A phenylalanine lies midway along a helical face of the target, among leucines and a valine, with charged side chains at either end of this greasy strip. The target is the damage-inducible protein DinB from Sphingobacteriaceae, possibly just one domain of it, and the binder is a 93-residue minibinder. Every structure and binding outcome here comes from computation, with nothing measured.

Target sequence: MHLLTPGLNLFDMIAELIRYSQTADQKIIEIFDQSDKQMPEAEKVFSHVLNAQHIWMKRIIYEHTSYFAWQIHDRKLFERIHLENFLLIVKIFKEVNPEENIMYQNSLGLKYTCKVSDIFVHVVNHSTYHRGQIATLFKSAGIMPPVTDYIILKREGLI

Starting binder: QKLSDDEEKEERLDKVYRLLRLIISSRFSLGNDKAVDDLFKIFEALERLKSSDSPSSSKKIFKEAAKYLKELYEAAGGKVSEIQDEVDAIAGN

Folding the sequences together gives this model.
């Protein structure tokens, strides 16, 4: 038996998570844009955040990827890749059934099946995990990390 | 001073992404169907620019992107006059 709780909707929850992740990534990009500090590890980790978003979306639509998981991007490209990822994420979110299962292979050629809605949740969680690492790397470089707490961004009307 | 065709294309691309960022950061909602449709038209234009190999075809595509950016901003509740300079720069007006 399927029970629906008033005010709860899977579509609405995922849409809010997508919006949250876009806003949080943009705050990280703004720090890279405003700073001249050399931060190669932070750039590597944020490149991975962007690459993973791209790779997972390409898996859903069975298209070849343009980046591999740990490919390093120059910080000058972060906003373009981020916006292209956001465009692709929104398109897939609107066009693909979230209950659909897809098949993919990992870098070792092992085959898996995965639900589209779980992929969206995974991408948001994965980005959030790595943004925590980036915040620590910013602190190590003497840079105050941005506030990306979900509840704070929501309370301030930013999502 | 005149820019090469590749430098002009890159400069206009930067303007597209900057205006897109402005709109997404301030006014965009996934529940706004018209805004989502305009966003998809912009995405399609950007994909076509990646494969465009002539200055005249790229200029036509930039005019389309400028049109859809204007429509996106308006659909999101913005006044087009606030972004007219940015739209004109993208379109080459």

That phenylalanine is the target's Phe86, and the binder meets it with Ile24 from helix 1 and Phe28 from the following loop. The binder's helix 2 runs along the target's Leu87, Val90 and Lys91. All edits are to the binder, and each round is compared with the reference, the best design so far.

## Round 1: L13A, Y17V

Together, L13A and Y17V are predicted to impair binding severely. In helix 1, Tyr17 lies against the target's Arg80, Leu83 and Glu84 and hydrogen-bonds to Glu84. Valine, short and without a hydroxyl, reaches only Leu83. Position 13 merely grazes Arg80 either way, so losing the tyrosine is the likelier cause.

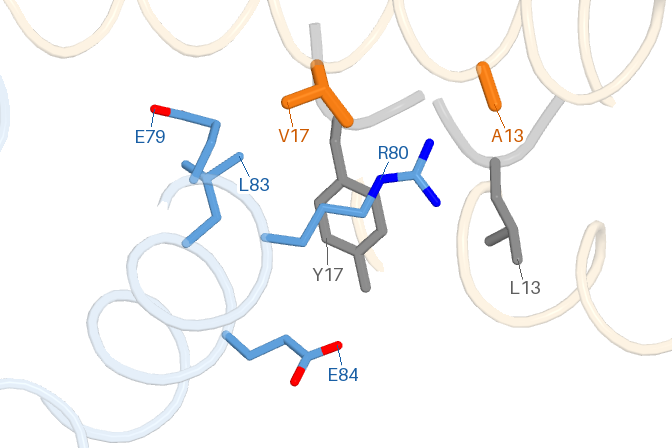
Y17V and L13A near the target's Arg80, Leu83 and Glu84, with old side chains gray, new ones orange and target residues blue. Throughout, dashed lines are the polar contacts of just the one model drawn; the discussion ignores those that don't recur across predictions.

## Round 2: I24F, G31T, I42T

The variant with I24F, G31T and I42T ranks far lower. Phe24 keeps the backbone hydrogen bond to the target's Arg19 and the contact with Phe86, but trades Gln22 for Leu83. Thr31 in the loop only brushes the target, and position 42 in helix 2 has no steady contact. The ring may fit poorly where isoleucine sat.

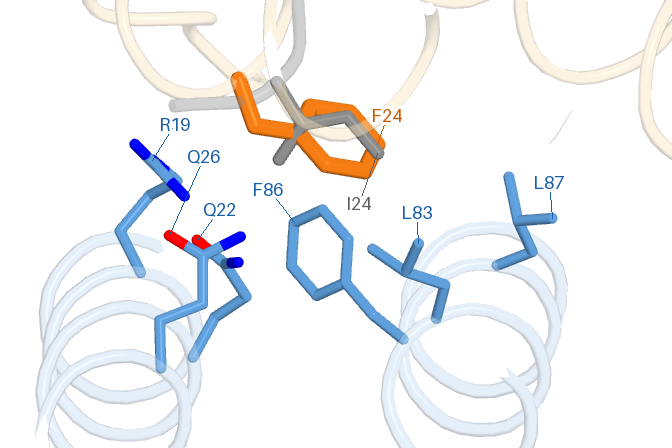
I24F beside the target's Arg19, Gln22, Leu83 and Phe86.

## Round 3: E10Y, I24Y, L39F

E10Y, I24Y and L39F are predicted to destabilize the complex greatly, leaving no reliable binding arrangement. Tyrosine cannot replace Glu10's salt bridge to the target's Arg80, and larger rings may crowd Phe86 and Leu87, where Ile24 and Leu39 rest.

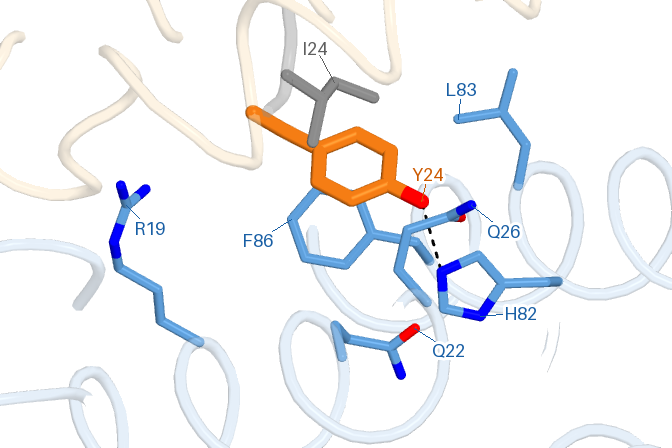
I24Y near the target's Arg19, Gln22 and Phe86.

## Round 4: E10K, L30I, F43L

With E10K, L30I and F43L, the design ranks much lower. Lys10 loses the bridge to the target's Arg80, whose charge it now shares, a plausible cost. Leu43 holds Leu87 and Lys91 but misses Leu88, while Ile30 keeps the leucine's contacts and adds Ile18.

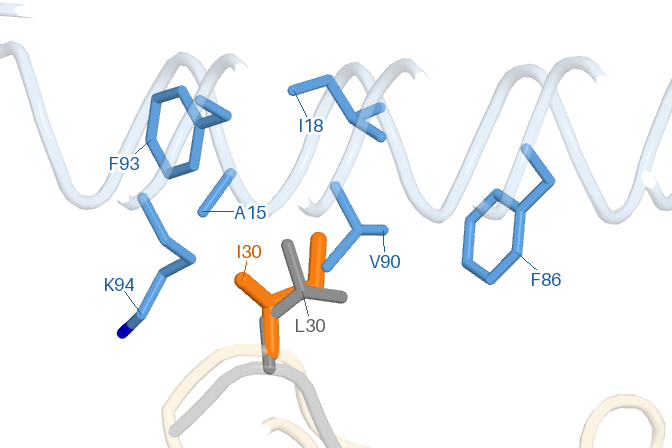
L30I among the target's Ala15, Ile18, Val90 and Phe93.

## Round 5: F28W, L46M

Pairing F28W with L46M is predicted to impair binding sharply. Trp28 stays on the target's Phe86 and extends to Val90, while Met46 loses a faint touch on Leu87. The binder's Phe43 slips off Leu88 and Lys91, and its Glu47 nears the like-charged Glu84, suggesting that helix 2 sits less well.

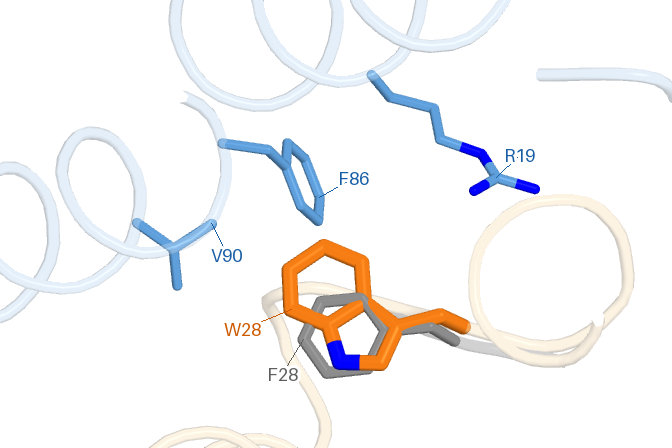
F28W beside the target's Arg19, Phe86 and Val90.

## Round 6: E10W, R21Y, F40H

E10W, R21Y and F40H rank far lower, and the model cannot place the binder with confidence. In the reference, Glu10 pairs with the target's Arg80, and Arg21 with Glu30 and Glu79. Neutral rings cannot form those salt bridges, which may explain the drop, although His40 also alters the surface facing Val90 and Lys91.

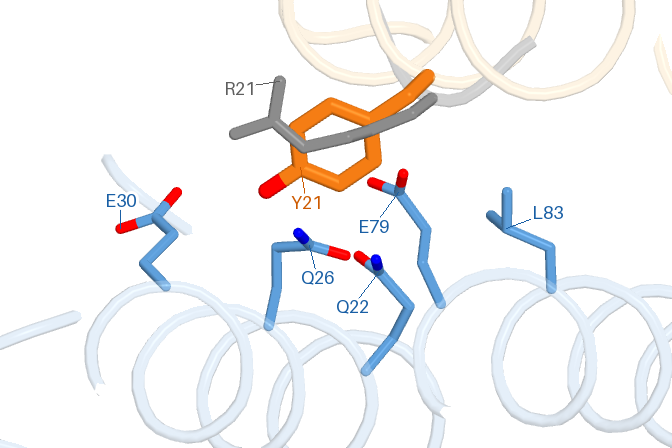
R21Y, laid onto the reference's pose, near the target's Gln26, Glu30 and Glu79.

## Round 7: Y17E, F28Y, F40Q

A large predicted destabilization of the complex follows Y17E, F28Y and F40Q, again with no dependable pose. Glu17 would put a negative charge where tyrosine bonds to the target's Glu84, so repulsion is a reasonable suspect. The other edits add polarity opposite Phe86 and Val90, and their share is unknown.

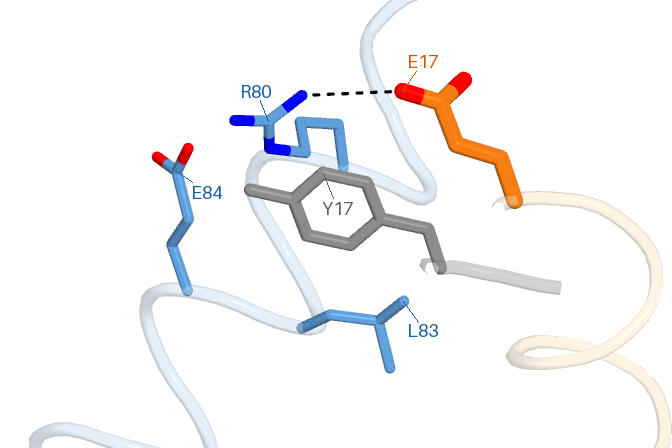
Y17E beside the target's Arg80, Leu83 and Glu84.

## Round 8: I24F, D33P

Combined, I24F and D33P rank much lower. Phe24 again exchanges the target's Gln22 for Leu83, and Pro33, early in helix 2, loses a light touch on Lys94. The binder's Lys50 also loses its bridge to Glu84. A repeated drop strengthens the suspicion about Phe24 without isolating it.

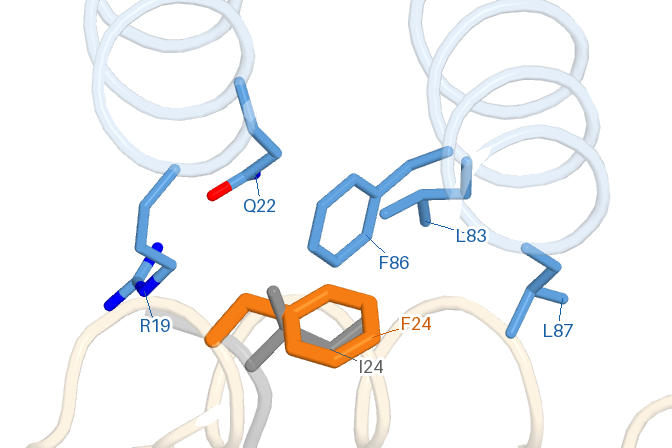
I24F near the target's Gln22, Leu83, Phe86 and Leu87.

## Round 9: I24L, L39D

I24L with L39D is predicted to impair binding heavily. Leu24 touches only the target's Leu83, giving up Gln22, Phe86 and the backbone bond to Arg19, so shape seems to matter as well as size. Asp39 still meets Leu87, but a charge against a leucine is probably costly.

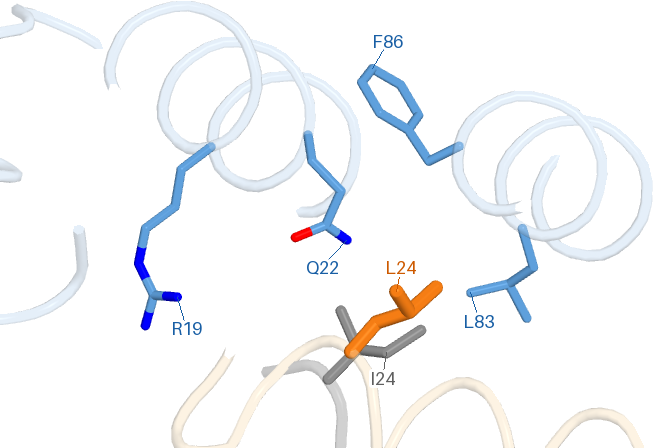
I24L near the target's Arg19, Gln22, Leu83 and Phe86.

## Round 10: F40Q, E44D

The helix 2 edits F40Q and E44D rank higher and become the reference. Phe40 rests on the target's Val90, Lys91 and Lys94, whereas Gln40 only skims the lysines and Glu95. Asp44 brushes Lys91, where glutamate had no steady contact. These sparse contacts do not explain the gain, though a smaller, polar residue may suit this charged edge.

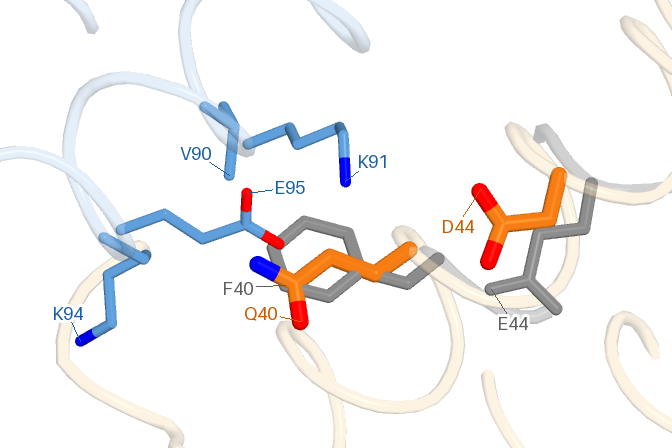
F40Q and E44D facing the target's Val90, Lys91, Lys94 and Glu95.

## Round 11: L30A, Q40N

L30A plus Q40N is predicted to destabilize the complex greatly. The reference's Leu30 reaches from the loop into a hydrophobic patch of the target's Ala15, Ile18, Val90 and Phe93. Alanine makes no steady contact there. Since Asn40 does settle against Lys91, the vacated patch is the likelier cause.

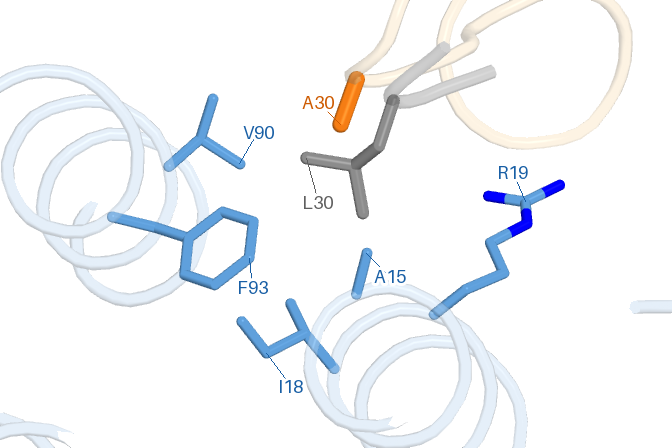
L30A among the target's Ala15, Ile18, Val90 and Phe93.

## Round 12: F43R, D44Y

F43R and D44Y are predicted to improve binding, and both carry forward. Arg43 keeps the target's Leu87 and Leu88 covered, presumably with its hydrocarbon stem, despite approaching the positive Lys58. Tyr44 has no steady contact. Gln40 now hydrogen-bonds to Leu87's backbone and Val36 meets Val90, so the gain may reflect a better-seated helix 2.

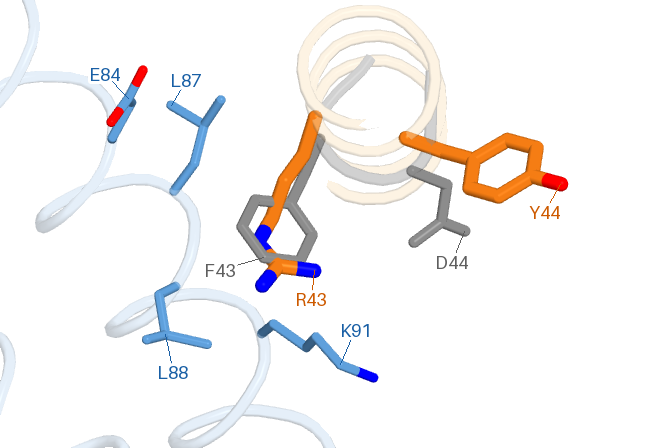
F43R and D44Y near the target's Leu87, Leu88 and Lys91.

## Round 13: Y17R, F28L

The design carrying Y17R and F28L ranks far lower and has no trustworthy pose. Arginine could pair with the target's Glu84, but it would also neighbor Arg80 and lacks the flat ring that covers Leu83. Leu28 offers less surface for Phe86 and Val90. Either change could be responsible.

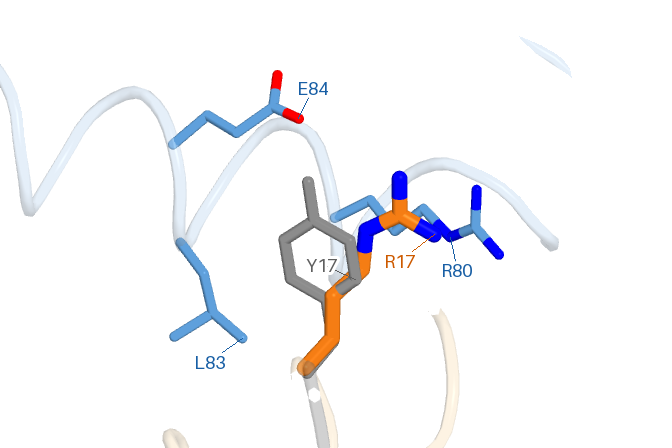
Y17R, laid onto the reference's pose, beside the target's Arg80, Leu83 and Glu84.

## Round 14: R27P, Q40V, Y44D

R27P, Q40V and Y44D are predicted to stabilize the complex, giving a new reference. Arg27 has no steady contact, but Pro27 lies against the target's Leu158 and Ile159 and may stiffen the binder's loop. Phe28 shifts from Phe86 to Arg19, gaining a backbone hydrogen bond. Val40 gives up glutamine's hydrogen bond but stays on Lys91, with which Asp44 now forms a salt bridge. No edit can be credited alone.

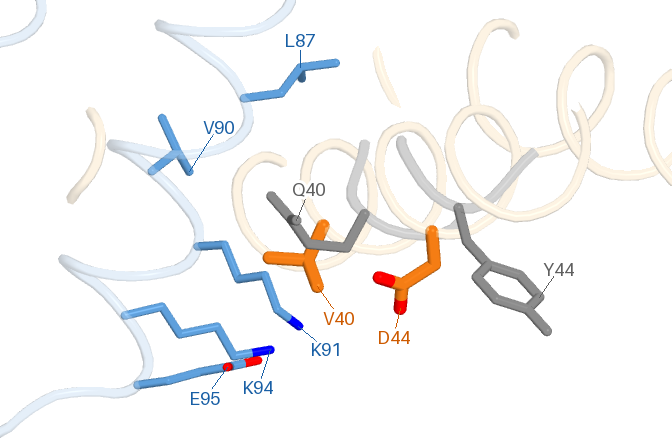
Q40V and Y44D near the target's Leu87, Lys91 and Lys94.

## Round 15: G31T, R43H

G31T and R43H leave the ranking about level, so the reference stands. His43 keeps the target's Leu87, Leu88 and Lys91 without arginine's like-charge approach to Lys58 and Lys91, and Thr31 gains Phe11 and Asp12. Losses elsewhere, including the binder's Lys50 bridge to Glu84, may offset this.

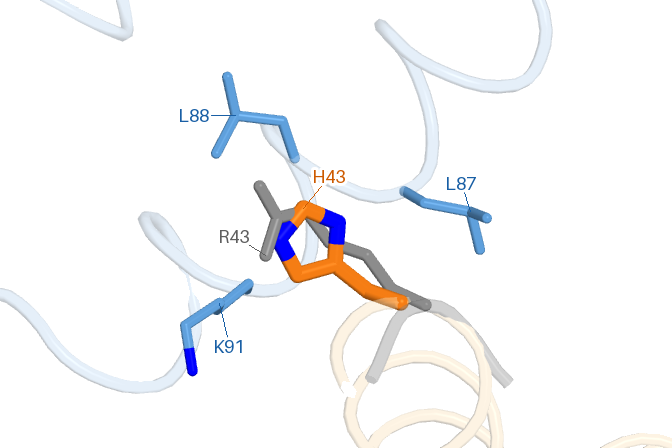
R43H against the target's Leu87, Leu88 and Lys91.

## Round 16: L20M, R43H

With L20M and R43H, predicted binding is essentially unchanged, and neither edit is kept. Met20 in helix 1 covers the target's Leu83 and Leu87 just as leucine does. His43 again removes the like-charge pairing with no net gain, suggesting that repulsion there costs little.

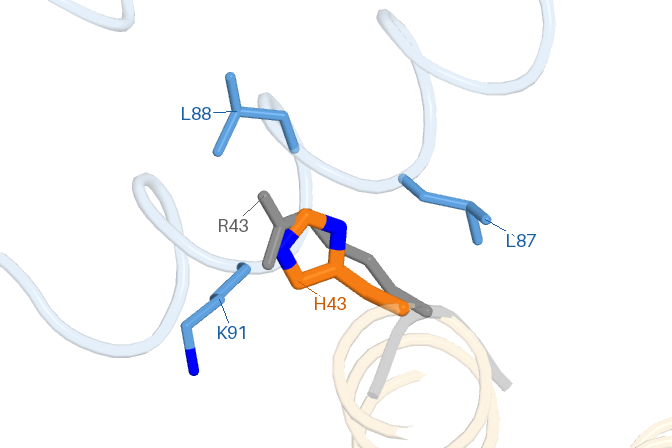
R43H beside the target's Leu87, Leu88 and Lys91.

## What the target asks of a binder

The best design comes from round 14. It differs from the start by R27P, F40V, F43R and E44D, ranks far higher and has a confidently predicted interface.

Final binder: QKLSDDEEKEERLDKVYRLLRLIISSPFSLGNDKAVDDLVKIRDALERLKSSDSPSSSKKIFKEAAKYLKELYEAAGGKVSEIQDEVDAIAGN

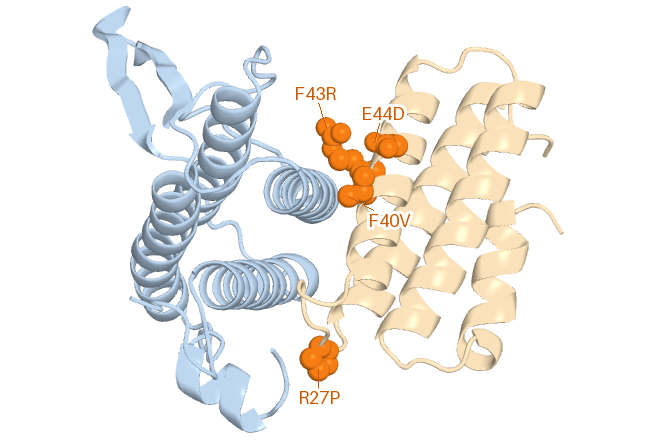
The final complex, with the target pale blue, the binder pale orange and side chains that differ from the start as orange spheres.

Because edits always came in groups, preferences at single positions are inferences. The predictions favor a hydrophobic center on the binder: Ile24 against the target's Gln22 and Phe86, leucine or methionine at 20 over Leu83 and Leu87, Leu39 on Leu87, and Leu30 reaching Ala15, Ile18 and Val90. In the loop, they favor Pro27 against Leu158 and Ile159, with Phe28 on Arg19.

Around that center, they favor complementary polar groups. The binder's Glu10 and Asp14 pair with the target's Arg80, Arg21 with Glu79, Tyr17 and Lys50 with Glu84, Asp37 with Lys94, and Asp44 with Lys91. Position 40 does well without an aromatic ring, and position 43 accepts arginine or histidine spanning Leu87 and Leu88.

The predictions disfavor designs that replace Tyr17, Ile24 or Phe28, strip the charge from Glu10 or Arg21, shrink Leu30 to alanine, or put an acid at position 39.